Researcher: The target is an HNH endonuclease signature motif containing protein from Corynebacterium variabile: SVADLVRCLPDWETVLGDESEAYRFPTMQRAAMEGRDGHCRFPGCDIPADRCEHDHIVNSWHTSPDSDGPTSVANGMCLCRLHHALKTAGLWSAETVDAGVTVIWTGPAGVIAVTEADGPLSPARAGPDI

The starting binder is a nanobody: QVQLQESGGGLVQSGGSLRLSCAASRNIDDMVWMGWYRQAPGNQRELVASILSSGRTRYVDSVKGRFTISRDIAENTVYLQMNSLNPEDTAVYYCKGVYVEEGRLQHYWGKGTQVTVSS

How does it sit?

Modeller: The structures and binding effects here are all computed, not measured. Numbering runs sequentially along each chain, without an antibody scheme. The binder's V32, W33, V100 and L105 rest against the target's strand residues I104 and I112 and loop residue V97. Framework Y37 hydrogen-bonds to the backbone of target V97, and the binder's H107 to target E95. In CDR2, L52 lies against target E116, while R56 and R58 form salt bridges with target E116 and D98, respectively.

Researcher: What do V32T, V98I and G103D do together?

Modeller: They are computed to be unfavorable, so the starting design remains the parent sequence. Binder V32 in CDR1 originally leans on target I104, while V98 and G103 in CDR3 only graze the target. The candidate has no reliable placement, and the mutations cannot be judged separately.

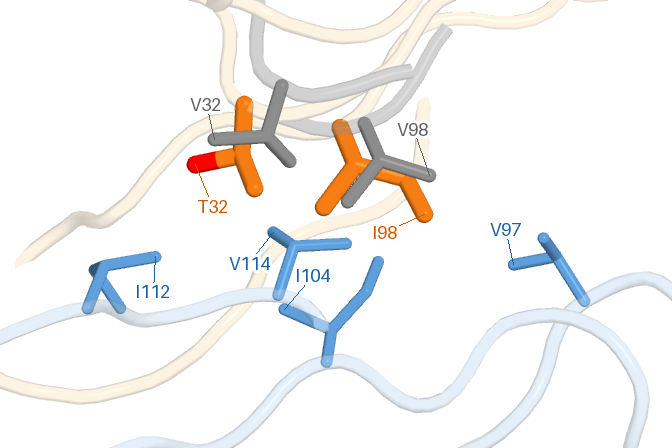
V32T and V98I near target V97, I104, I112 and V114, with old side chains gray, new ones orange and target residues blue. Throughout, dashed lines are the polar contacts of just the one model drawn; the text goes by what most predictions agree on, which may be fewer bonds.

Researcher: What about W33Y in CDR1?

Modeller: That candidate is predicted to bind more weakly and is set aside. Tryptophan covers target V97, and with tyrosine the complex is uncertain. The smaller ring may offer too little surface in this pose.

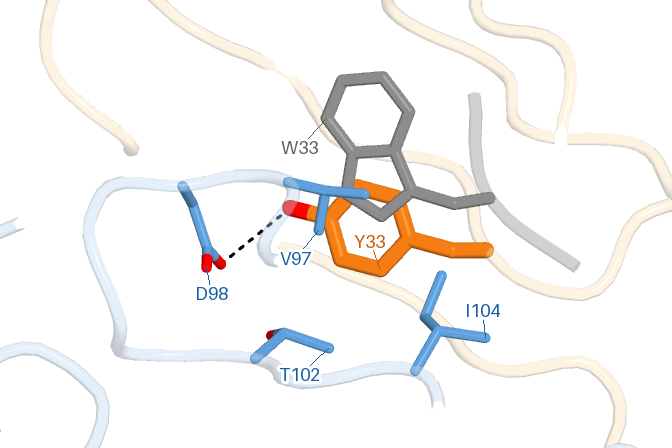
W33Y beside target V97, D98, T102 and I104.

Researcher: And R56Q with G103Y and L105A?

Modeller: The combination is predicted to be damaging and is dropped. It removes the charge that pairs with target E116 and trims the CDR3 leucine lying on target E95 and I104. Either could matter, as could the added tyrosine, but no dependable pose emerges.

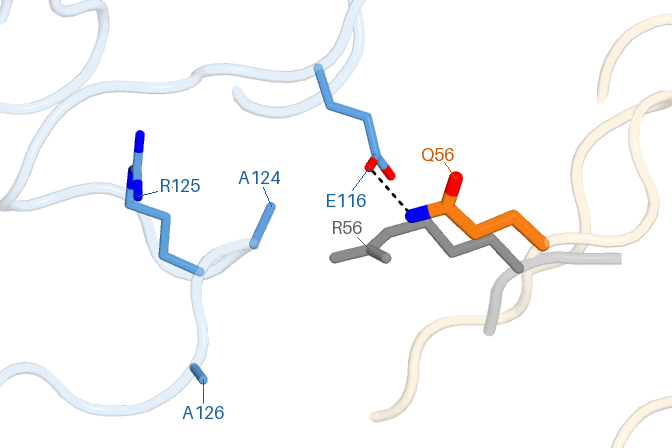
R56Q with target E116, A124, R125 and A126.

Researcher: How does V32W fare?

Modeller: It is computed to be strongly unfavorable, so valine stays. Valine fits against target I104, whereas tryptophan leaves the binder's placement unresolved, perhaps because its ring is too bulky.

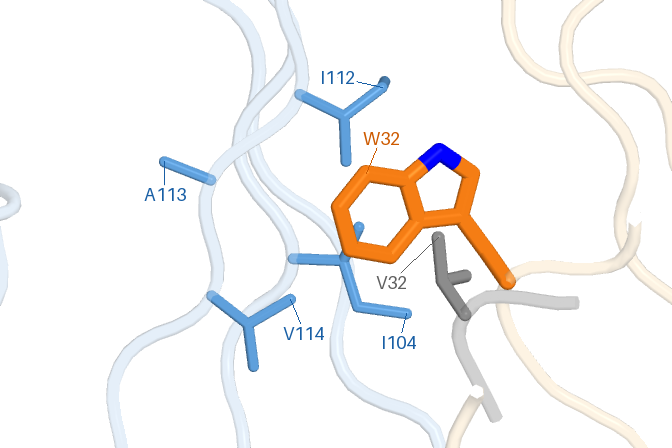
V32W near target I104, I112, A113 and V114.

Researcher: What happens with L52I in CDR2?

Modeller: This candidate is predicted to bind much more tightly and becomes the parent sequence. Leucine touches target E116; isoleucine also reaches V114, and the pose shifts. Binder W33 gains hydrogen bonds to target D98 and T102, while binder R56 loses its bond to target A124 and R58 leaves target V101. Branching nearer the backbone may seat the loop better on this strand.

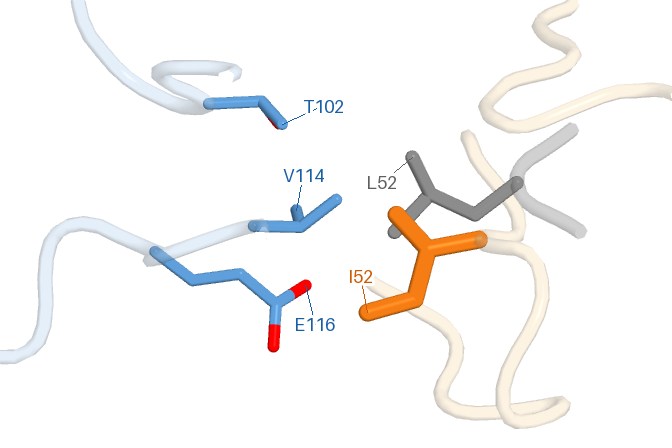
L52I with target T102, V114 and E116.

Researcher: And V98I alone?

Modeller: It is predicted to be very damaging and is not kept. Valine now rests on target V97, but isoleucine only brushes V97 and I104. Binder W33 picks up target I104 and loses its bonds to D98 and T102, suggesting that the extra carbon disturbs the neighboring ring.

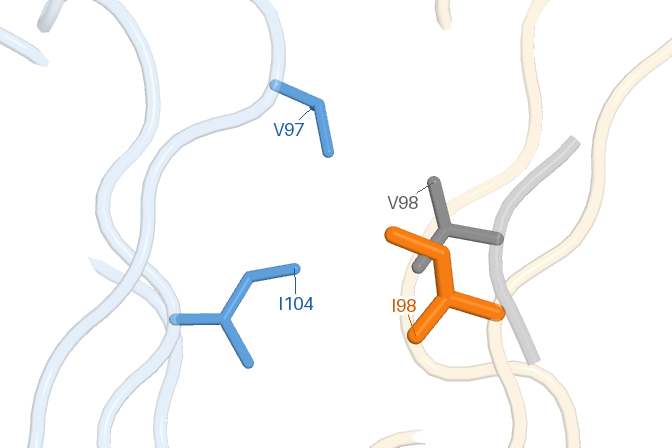
V98I beside target V97 and I104.

Researcher: What does W33Y do alongside I52?

Modeller: Here it is computed to be favorable, and it joins the parent sequence. Tyrosine retains the packing on target V97 and T102 and a hydrogen bond to D98, although the bond to T102 goes. The contacts don't explain the gain, but the reversal suggests that the best ring depends on the pose.

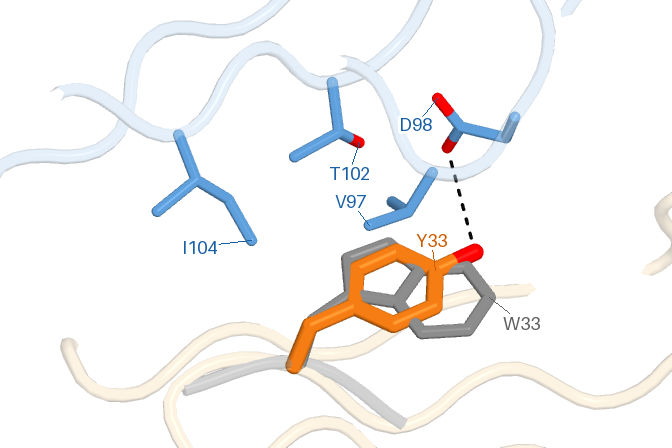
W33Y among target V97, D98, T102 and I104.

Researcher: What about D29S?

Modeller: It is predicted to be tolerated, with essentially no change, and the parent sequence keeps aspartate. Neither side chain at this CDR1 position makes lasting contact with the target.

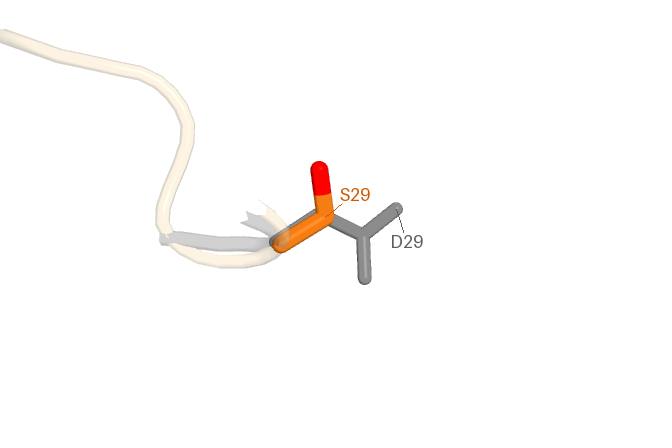
D29S, with no target residue close enough to draw.

Researcher: And L105H?

Modeller: Much weaker binding is predicted, so leucine remains. It lies across target E95 and I104, while histidine gives no trustworthy pose. A polar ring probably covers I104 less well.

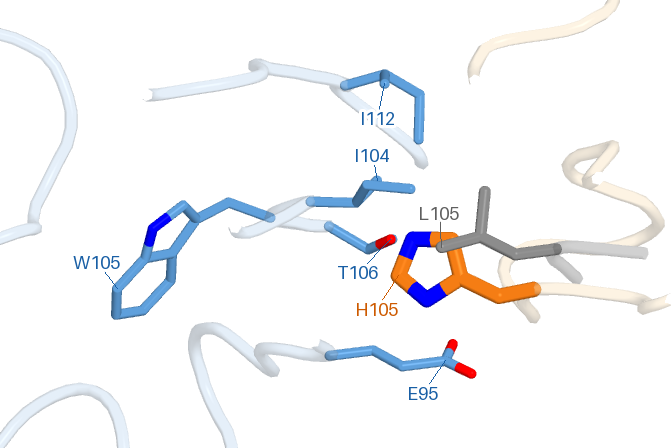
L105H near target E95, I104, W105, T106 and I112.

Researcher: How do I52V, S53G and Y59F behave together?

Modeller: These CDR2 mutations are predicted to be advantageous, and all enter the parent sequence. V52 holds target V114 but releases E116, which also loses a salt bridge with binder R58. Position 53 has no steady contact either way, and F59, like tyrosine, bonds backbone to backbone with target R125 and rests on G127. Binder V32 gains packing on target I104 and I112, and binder I51 on target I130. That nonpolar contact may be the benefit, though no single mutation can claim it.

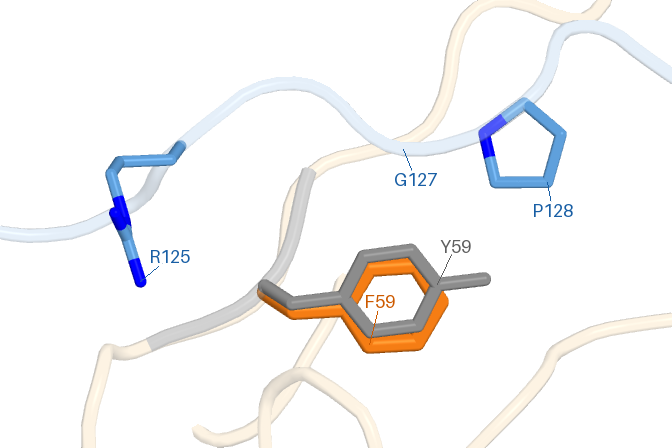
Y59F with target R125, G127 and P128.

Researcher: What does V52F do?

Modeller: It is computed to be highly unfavorable and is discarded. Phenylalanine leaves target V114 for V97 and T102, and the pose moves. Despite new contacts for the CDR2 arginines, binder Y33 loses its bond to target D98, and binder I51 loses target I130. The ring seems to intrude on Y33's site.

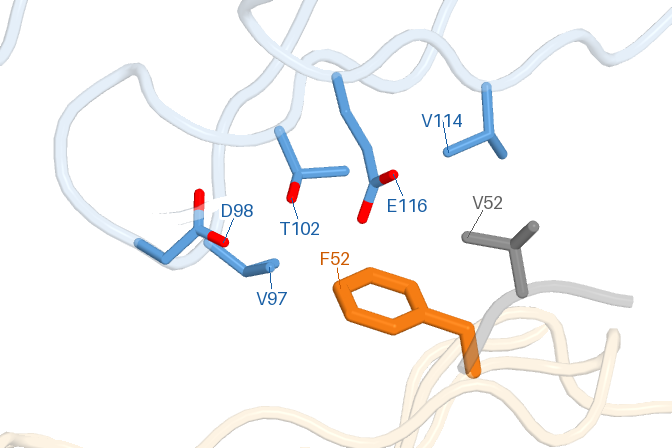
V52F among target V97, D98, T102, V114 and E116.

Researcher: And Y33V, I51M and K96L?

Modeller: That candidate is predicted to bind far more weakly, leaving the parent sequence unchanged. It replaces the tyrosine bonded to target D98, the isoleucine on target I130 and the CDR3 lysine against target V97. No clear pose remains to show which loss matters.

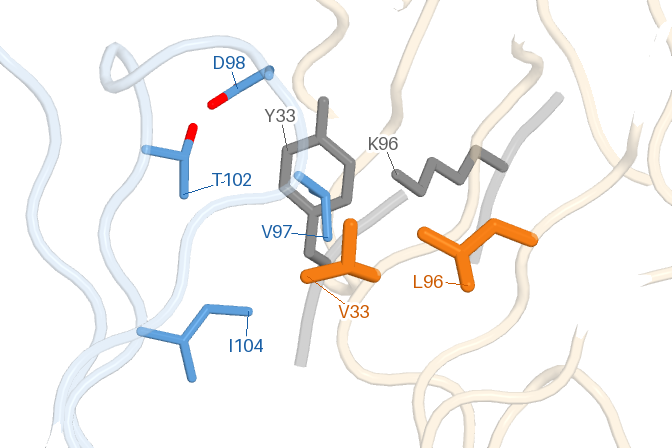
Y33V and K96L near target V97, D98, T102 and I104.

Researcher: What about V32P, I51L and R58K?

Modeller: Together they are computed to be unfavorable and are not adopted. Proline only skims target I104 and I112, where valine packs, while L51 still meets target I130. Lysine keeps arginine's salt bridge with target D118 but loses the bond to A124's backbone and the contact with A126. These thinner contacts may share the blame.

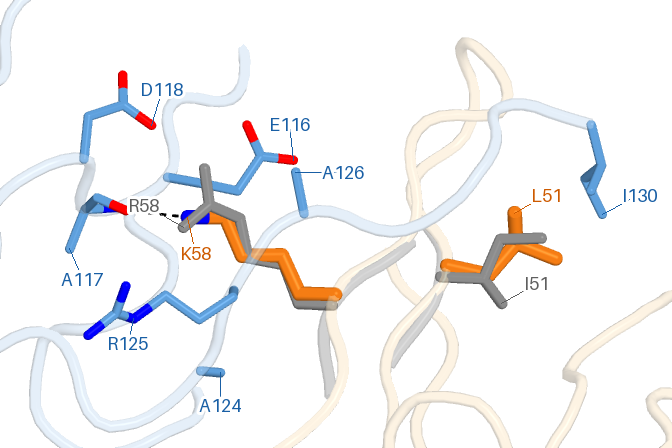
R58K and I51L with target E116, A117, D118, A124, R125, A126 and I130.

Researcher: How about R56Y, F59D and V98M?

Modeller: The set is predicted to be severely damaging and is rejected. It gives up the arginine paired with target E116, the ring on target G127 and the valine on target I104. Adding acid near an acidic surface may also hurt, but the placement is too uncertain to tell.

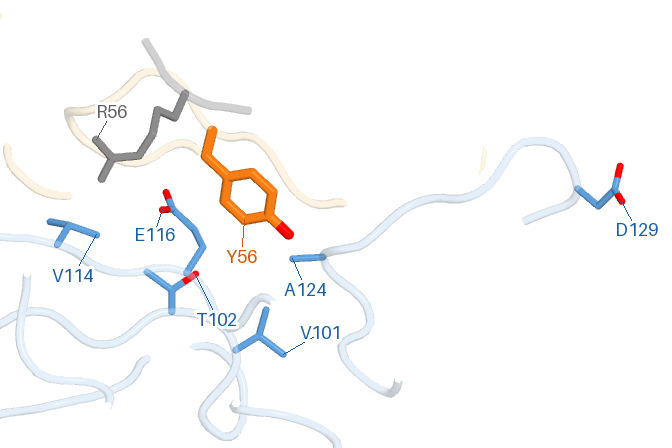
R56Y near target V101, T102, V114, E116, A124 and D129.

Researcher: And R56S?

Modeller: Weaker binding is predicted, so arginine stays. It bonds to the backbone of target V114 and pairs with E116, whereas serine only hydrogen-bonds to E116. Binder R58 takes up a salt bridge with E116, apparently without making up for the lost reach and charge.

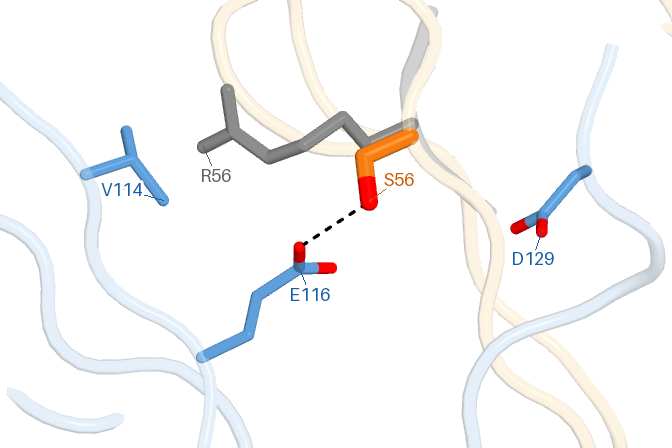
R56S with target V114, E116 and D129.

Researcher: What does V52L do?

Modeller: It is computed to be unfavorable, and valine is retained. Leucine adds target E116 to the contact with V114, but binder I69 loses target I130 and binder V98 loses target I104. Like L52I, this suggests the site prefers a beta-branched side chain, one that forks next to the backbone.

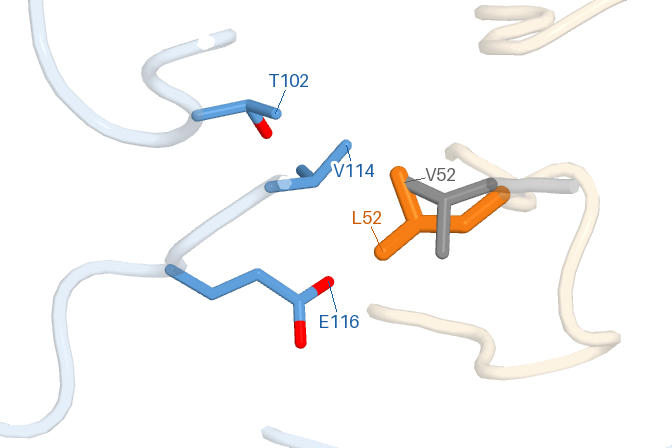
V52L beside target T102, V114 and E116.

Researcher: And I51L with T57D and L105N?

Modeller: They are predicted to be very damaging and are not carried forward. In the parent sequence, I51 and T57 touch target I130, T57 bonds to the backbone of G127 and P128, and L105 covers target E95 and I104. The candidate cannot be placed with confidence. Polar groups may suit these nonpolar contacts poorly, though the mutations' effects are inseparable.

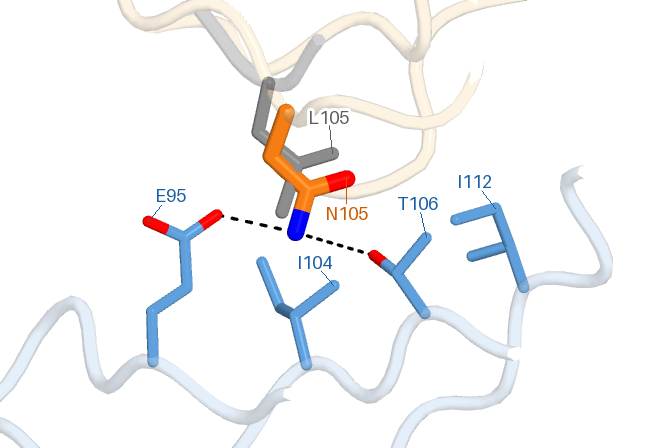
L105N near target E95, I104, T106 and I112.

Researcher: Which design comes out best overall?

Modeller: The one carrying W33Y, L52V, S53G and Y59F relative to the start. It has a confidently modelled interface and is predicted to bind much more tightly: QVQLQESGGGLVQSGGSLRLSCAASRNIDDMVYMGWYRQAPGNQRELVASIVGSGRTRFVDSVKGRFTISRDIAENTVYLQMNSLNPEDTAVYYCKGVYVEEGRLQHYWGKGTQVTVSS

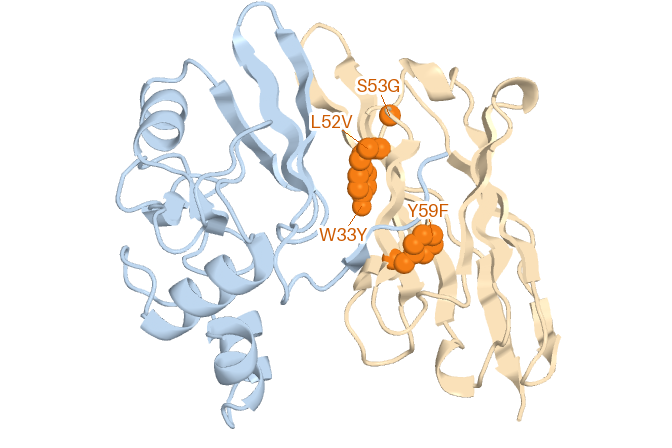
The final complex, with the target pale blue, the binder pale orange and side chains that differ from the start as orange spheres.

Researcher: What does this target want from a binder?

Modeller: The predictions favor compact nonpolar side chains on the target's I104, I112 and V114: valines at binder positions 32, 98 and 100, leucine at 105, and valine or isoleucine at 52. With 52 beta-branched, they favor tyrosine at 33, covering target V97 and bonding to D98. Arginines at binder 56 and 58 complement target E116 and D118 while also reaching the backbone. Binder G55, T57 and F59 pair with the backbone of the target's R125 to I130 stretch, with binder I51 against I130.

They disfavor large rings at binder 32 or 52, leucine at 52, isoleucine at 98, histidine at 105 and serine at 56. A mutation that adds a local contact can still weaken predicted binding when contacts elsewhere give way.